# An antibody Fv against ABC-three component system middle component 7

The binder covers a mixed surface on ABC-three component system middle component 7, from Actinomycetaceae: hydrophobic and charged side chains along helices, a loop leading into one of them, and an acidic turn between two strands.

Target sequence: MIRLPNKLYTYKESTLALFPPIMEALETGSMPVLELREAVREHIPSATDFIEALSLLLALGSLNLNDDEGTVEHAR

Starting Fv: VH: QVQLQQSGAEVMKPGASVKISCKGTGYTLKDSSIEWVKQRPGHGLERIGEIYPNKDYANYNEKFRGKATFTADKSSKTAYMQLSSLTSEDSAVYYCARRNTKSSSDIYWGQGTSVTVSS VL: DVLMTQTPLSLPVSLGDQASISCRSSQSVSYLFVPNQLEWYLQKPGQSPKLLIYKASNRASGVPDRFSGSGSGTDFTLKISRVEAEDLGVYYCFQRGSIPPTFGGGTKLEIK

Structure prediction before any mutation:
Amino acid sequence: MIRLPNKLYTYKESTLALFPPIMEALETGSMPVLELREAVREHIPSATDFIEALSLLLALGSLNLNDDEGTVEHAR
Amino acid sequence: QVQLQQSGAEVMKPGASVKISCKGTGYTLKDSSIEWVKQRPGHGLERIGEIYPNKDYANYNEKFRGKATFTADKSSKTAYMQLSSLTSEDSAVYYCARRNTKSSSDIYWGQGTSVTVSS
Amino acid sequence: DVLMTQTPLSLPVSLGDQASISCRSSQSVSYLFVPNQLEWYLQKPGQSPKLLIYKASNRASGVPDRFSGSGSGTDFTLKISRVEAEDLGVYYCFQRGSIPPTFGGGTKLEIK
């Protein structure tokens, strides 16, 4: 379930707060999805939250997924 | 073309530490991981862990947590593995391998470094 | 850790035979939308390992088409349609679909 900031959910509780850790981890190069999950685990303990945030970043065009390799990188 | 050159063979005493180097050419650090693998004489391959040099990120298989430590020097494209508190069970050939994170079939192995721990 | 079990441990063959090597994982080696993160390596005597197959079924560059990989989930197979002398050595499967990545115990392909 995607949580957007509103009266019931603060920014810290929303899916939007999960974007910076993912984007920062990929600033220095591409990464396998599995390793990316482990690299951001401290900031995004929930696997469900990670999947939702990653999926949104891919859908928004902020990240590219290499389907053959299972890796992600910043979109340009 | 990718090339990895590992440091030479080491003969060590129990309790000492050893640092193995893995110097690479022909690739970029941005999209690289360096994996480390152990092979004892007459045994199979054992993954120790990996380091992403450009991200300051490393992971270790549980057996080697506390035994192995990875570092890297970005300017020289050299990865290092330090093994601490050596015992006879650490006698093995140690390999490094560079994997391109954008193309997983793009993996190249070093020639191996023999470590012998004698009592 | 994911246990990778290879069978057989030793596979004696005559040149020209077909050979089949099995690798079974204790858990799925797929993660999210990245399935079948399984590789096959050949290590010839005195040499470093060489990648043969990635993602269970894709041949690495320069690998002859007599090598084929198949399988999904937890059961994987490497087949060699006509064994040549250069194919002798130890074959390892390796999973990268679960943390930490792990090798199988190896299968030695040798002459009868």

All structures are models, and computation, not measurement, decides whether a change strengthens, weakens or preserves binding. Each step is compared with the baseline, the best design so far. Binder residues are marked HC (heavy chain) or LC (light chain), and unmarked residues belong to the target. Numbering runs sequentially along each chain.

## The helix from V33 to A39

Problem 1. Is LC Y31R an improvement or a regression in predicted binding?

Solution. Neither; it performs about on par. The CDR-L1 tyrosine lies against V33, L34 and R37, whereas arginine finds no stable partner. The contacts do not explain why that loss costs so little.

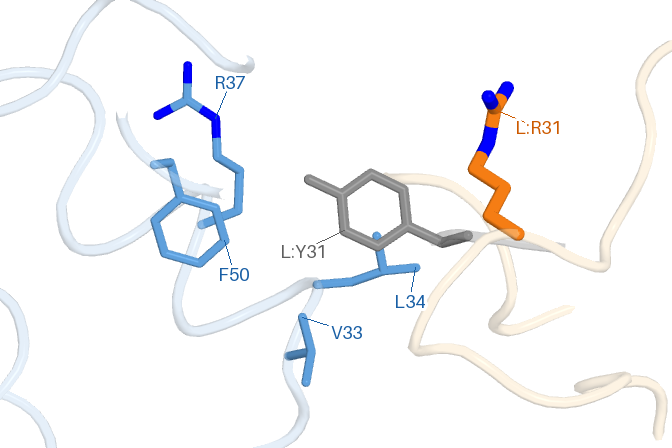
LC Y31R beside V33, L34, R37 and F50, with the old side chain gray, the new one orange and target residues blue. Each close-up shows one of several predicted models, with close polar atoms joined by dashes; a bond that most other predictions lack is treated as absent in the text.

Problem 2. What does HC Y57W do to modelled binding?

Solution. It enhances it greatly and enters the baseline. In CDR-H2, tyrosine packs against M31 and A39 and hydrogen-bonds to E35. Tryptophan gives up that bond but adds E38 to its packing, while HC Y52 shifts from P32 to M31. The broader ring probably covers this helix face better.

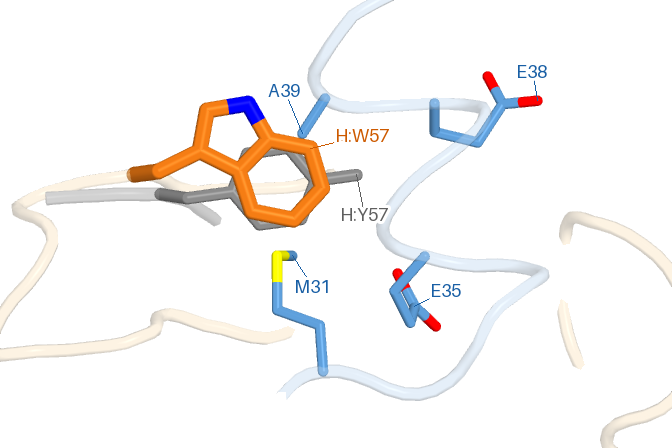
HC Y57W with M31, E35, E38 and A39.

Problem 3. Going by the prediction, would I regret ordering LC I99S?

Solution. Not really; binding is about unchanged. Isoleucine in CDR-L3 touches L34 and E38, and serine keeps only E38. New packing elsewhere, including HC Y52 against P32, may compensate. The baseline stays.

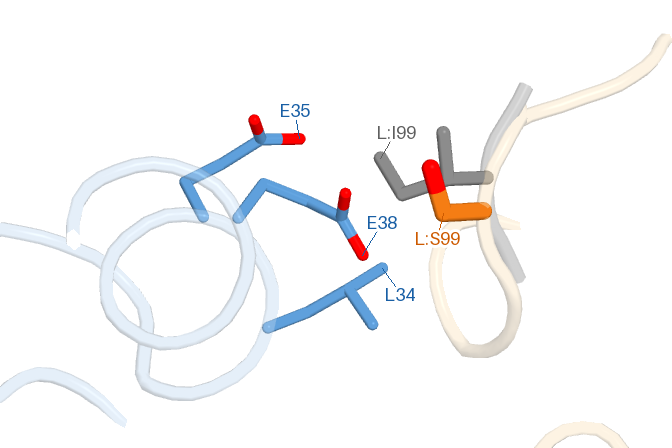
LC I99S with L34, E35 and E38.

## Around L34, E35 and the hydrophobic patch

Problem 4. Is LC S98L expected to bind more weakly than the baseline, or more strongly?

Solution. More weakly. Both serine and leucine only graze L34, so the extra bulk in CDR-L3 buys no packing. The contacts offer no clear cause for the drop.

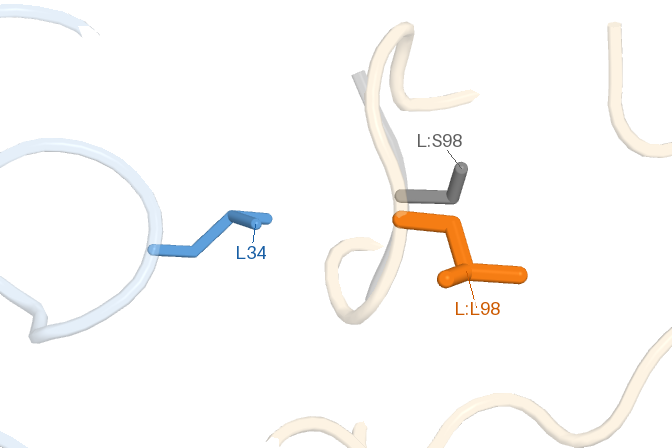
LC S98L near L34.

Problem 5. Predicted gain, loss or no change from LC L32N + LC R96Y + LC G97A?

Solution. A large loss, with no reliable model of the complex. In the baseline, LC L32 rests on I51, LC R96 brushes P32 and L34, and LC G97 brushes L34. Asparagine may suit the hydrophobic patch poorly, or CDR-L3 may be disturbed, but the three changes cannot be separated.

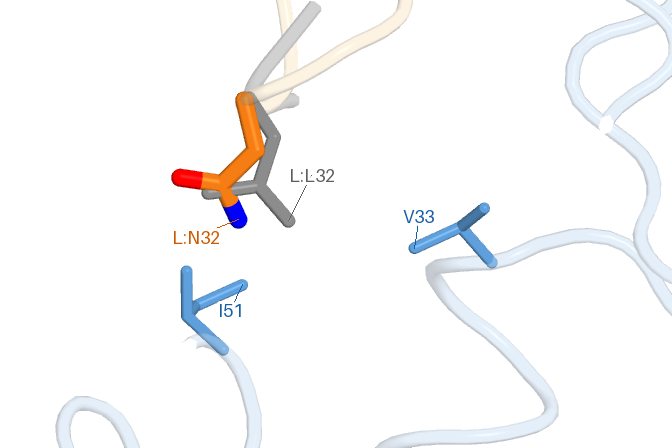
LC L32N with V33 and I51.

Problem 6. Is LC S98V deleterious to computed binding?

Solution. No, it is roughly neutral. Valine also just skims L34. LC F33 loses its contact with V33, as in step 4, so that loss alone cannot explain leucine's result. Perhaps this position tolerates only modest bulk.

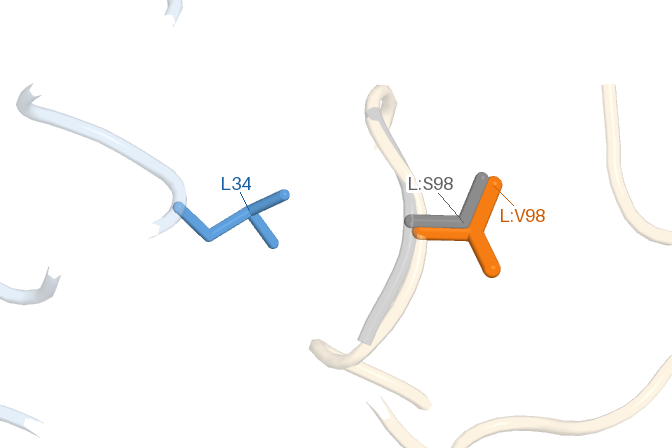
LC S98V near L34.

Problem 7. Does HC E50D improve on the baseline in the model, or regress?

Solution. It regresses. This CDR-H2 glutamate sits near the like-charged E35, and so does aspartate. Shortening the side chain apparently leaves the repulsion in place, though that does not explain why it fares worse.

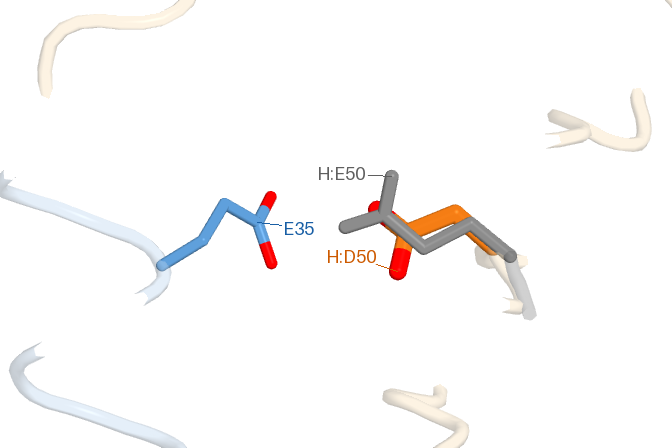
HC E50D near E35.

Problem 8. How does LC F33M affect predicted binding?

Solution. It leaves it about the same. Phenylalanine in CDR-L1 spans V33 and L65, while methionine holds only L65. A flexible hydrophobic side chain seems an adequate substitute for the ring.

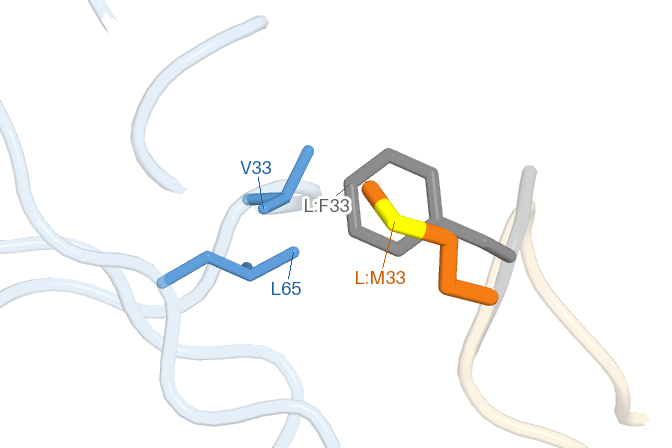
LC F33M with V33 and L65.

## The S30 loop and the acidic turn

Problem 9. Would ordering HC S103N be a mistake, judging by computed binding?

Solution. Not really; little changes. Serine and asparagine in CDR-H3 both make only glancing contact with E69. LC K55 gains a salt bridge to E69, without a clear net benefit.

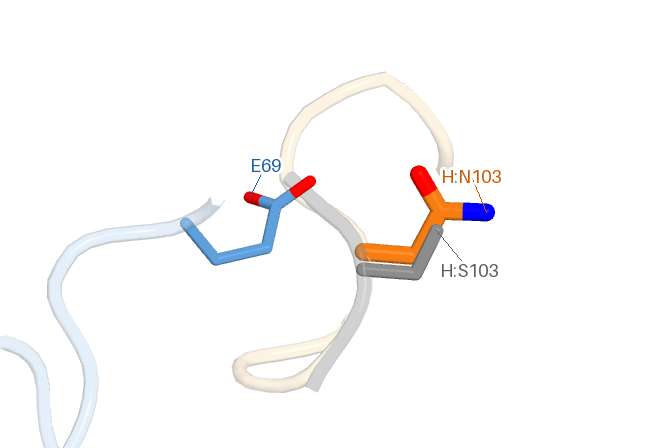
HC S103N near E69.

Problem 10. Should we expect weaker or stronger binding from HC T101V?

Solution. Stronger, most likely, and it joins the baseline. The CDR-H3 threonine hydrogen-bonds to the side chain and backbone of S30. Valine, similar in shape but without the hydroxyl, packs against S30, M31 and P32, and HC Y52 gains a hydrogen bond to E35. Nonpolar contact seems worth more here than the two lost bonds.

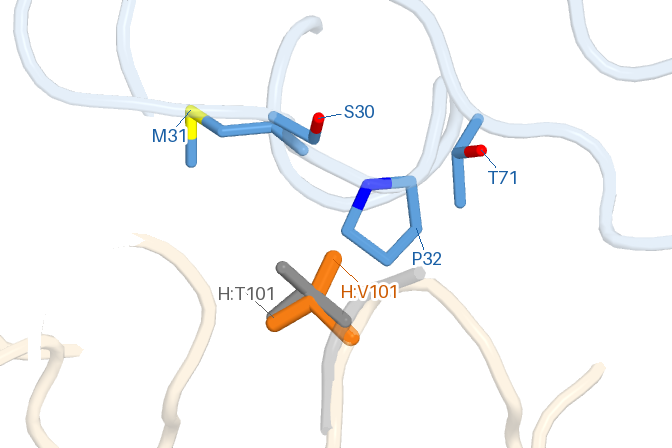
HC T101V with S30, M31, P32 and T71.

Problem 11. Gain, loss or no change in the model from HC S103D + HC S104I + LC S98A?

Solution. Loss. HC D103 brings negative charge close to E69. HC I104 keeps the backbone hydrogen bond to E69 but lacks serine's side-chain bond, and LC A98 still hardly reaches L34. Either CDR-H3 change could plausibly hurt, but none of the three is tested alone.

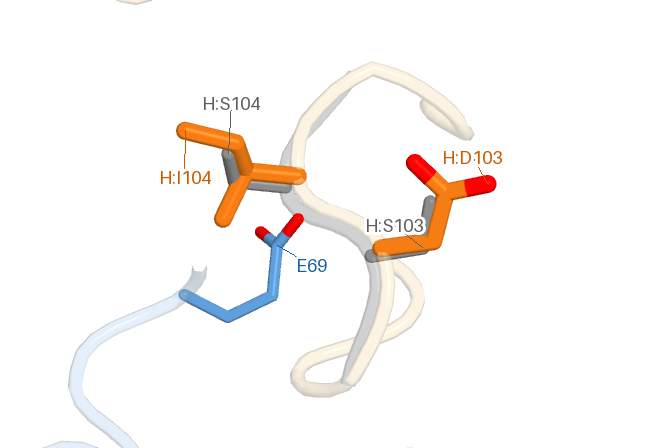
HC S103D + HC S104I beside E69.

Problem 12. Is LC V34M predicted to harm binding?

Solution. No, it is about neutral and is not kept. Valine in CDR-L1 touches G70, and the longer methionine extends to D68 and E69 too. Laying a hydrophobic chain along this acidic turn appears to earn little.

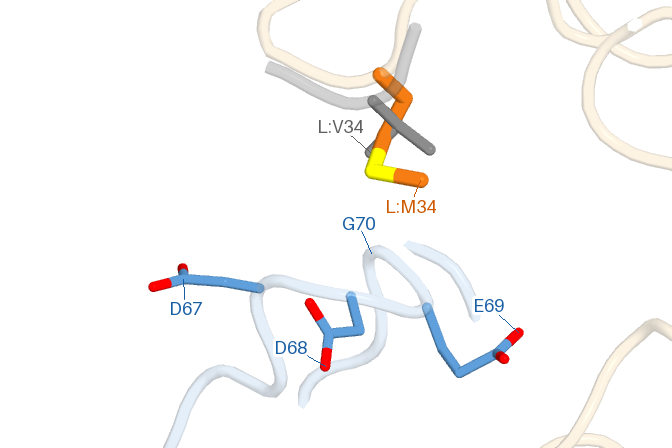
LC V34M with D67, D68, E69 and G70.

## The light-chain loops and CDR-H2

Problem 13. Is LC L32T + LC V34M + LC I99S a computed improvement or a regression?

Solution. An improvement, and all three enter the baseline. LC T32 packs against I51, which leucine only grazes in the preceding baseline. LC M34 now lies on P32, V33 and L34 as well as G70, and LC S99 keeps E38 but releases L34. LC F33 also reaches L58, and LC K55 forms a salt bridge with D68.

LC V34M and LC I99S are each neutral alone, the latter on an earlier baseline. The smaller threonine may let CDR-L1 settle onto the hydrophobic patch, but it is never tried alone, so the credit goes to the combination.

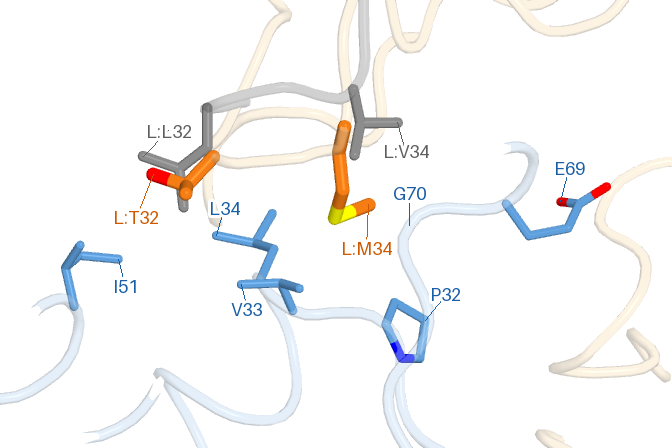
LC L32T + LC V34M with P32, V33, L34, I51, E69 and G70.

Problem 14. What is the predicted effect of HC N59R + LC Y31N + LC S98T?

Solution. It impairs binding severely. HC N59 only brushes E38, whereas arginine packs against it and forms a salt bridge with E35. However, LC N31 loses the tyrosine's contacts with V33, L34 and R37, and HC Y52 loses its M31 packing and E35 hydrogen bond. LC T98 remains marginal to L34. Step 1 loses the same LC Y31 contacts harmlessly, so they are not a sure explanation.

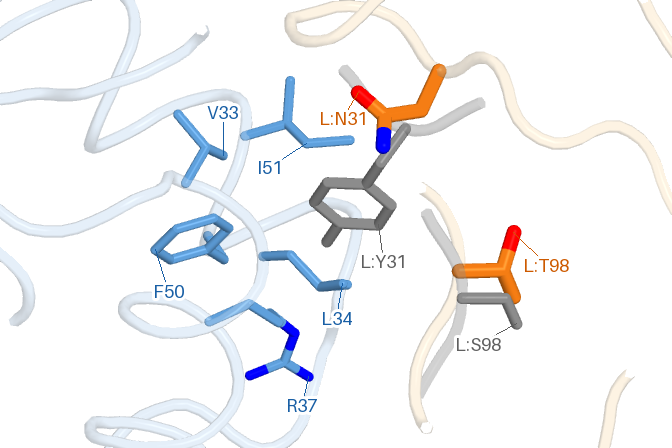
LC Y31N + LC S98T with V33, L34, R37, F50 and I51.

Problem 15. On predicted binding, is HC D56N an order I would regret?

Solution. Not really; it roughly matches the baseline. Neither residue at this CDR-H2 position holds a lasting contact with the target. The HC Y52 hydrogen bond and LC R96 salt bridge to E35 both disappear, as does the HC D31 bond to the S30 backbone, without evident cost.

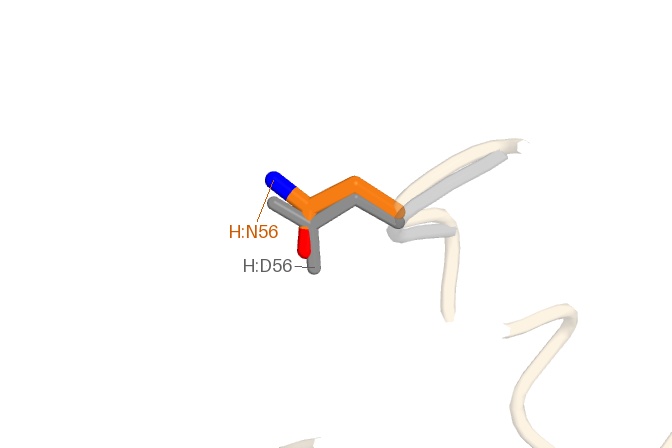
HC D56N, with no target residue close enough to draw.

Problem 16. Is modelled binding weaker or stronger with HC N54A + HC K55A + LC Y31M?

Solution. Much weaker. HC N54 hydrogen-bonds to the T28 backbone, while HC K55 bonds to the backbones of A25 and G29 and packs against M31. The alanines merely skim T28. LC M31 preserves the tyrosine's contacts with V33, L34 and R37, so the lost CDR-H2 bonds are the likelier cause, though no change is isolated.

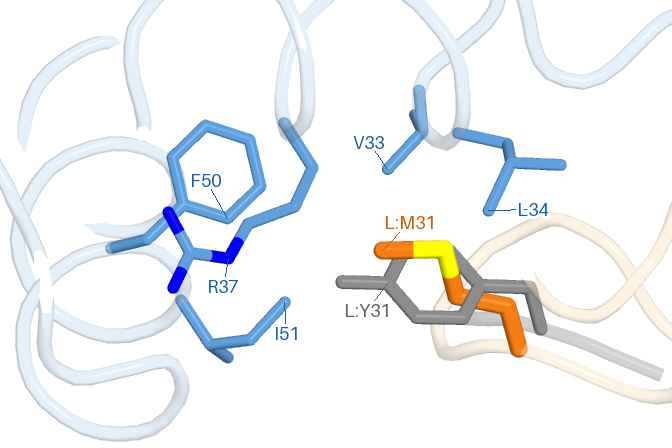
LC Y31M with V33, L34, R37, F50 and I51.

Problem 17. Gain, loss or no change expected from LC G97I?

Solution. Loss. Glycine scarcely touches L34. With isoleucine the binder adopts a different pose, in which this residue's backbone hydrogen-bonds to R37 and R41. A branched side chain may not fit the original CDR-L3 arrangement.

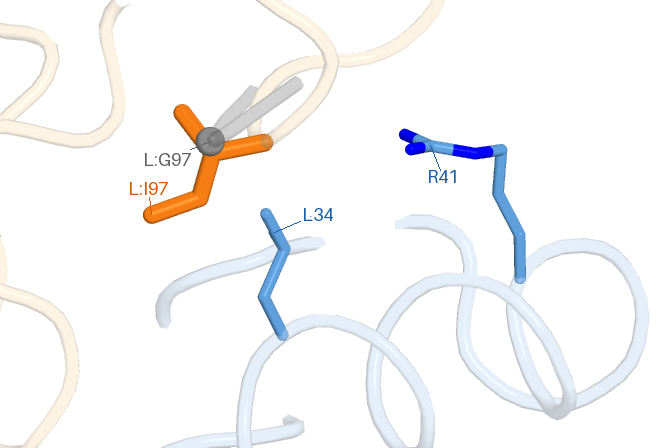
LC G97I with L34 and R41, the old binder laid onto the new pose.

## What this surface asks of a binder

The best design comes from step 13 and carries HC Y57W + HC T101V + LC L32T + LC V34M + LC I99S. It is predicted to bind far better than the starting Fv, with a confidently modelled interface.

Final Fv: VH: QVQLQQSGAEVMKPGASVKISCKGTGYTLKDSSIEWVKQRPGHGLERIGEIYPNKDWANYNEKFRGKATFTADKSSKTAYMQLSSLTSEDSAVYYCARRNVKSSSDIYWGQGTSVTVSS VL: DVLMTQTPLSLPVSLGDQASISCRSSQSVSYTFMPNQLEWYLQKPGQSPKLLIYKASNRASGVPDRFSGSGSGTDFTLKISRVEAEDLGVYYCFQRGSSPPTFGGGTKLEIK

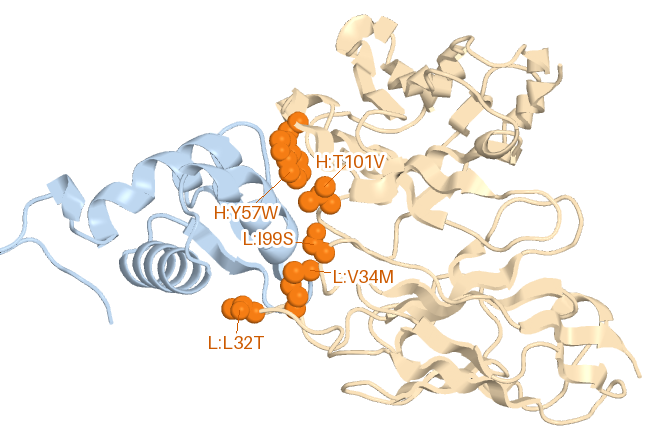
The final complex, with the target pale blue, the binder pale orange and side chains that differ from the start as orange spheres.

The predictions most clearly favor a broad aromatic at HC 57, over M31 and the E35 to A39 helix face, and a small nonpolar side chain at HC 101, against S30 to P32. On the hydrophobic patch they favor LC T32, LC M34 and LC S99 together, with phenylalanine or methionine at LC 33.

Polar contacts surround this packing. Evidence from combined changes supports keeping HC N54 and HC K55 for their bonds to the target backbone, and HC S104 for E69. HC K102 pairs with E73 and LC K55 with D68 and E69, though neither lysine is varied.

The predictions discourage leucine at LC 98, isoleucine at LC 97, aspartate at HC 50 and, less certainly, added negative charge beside E69. Overall, they reward nonpolar packing around M31 to L34, even at the price of a hydrogen bond.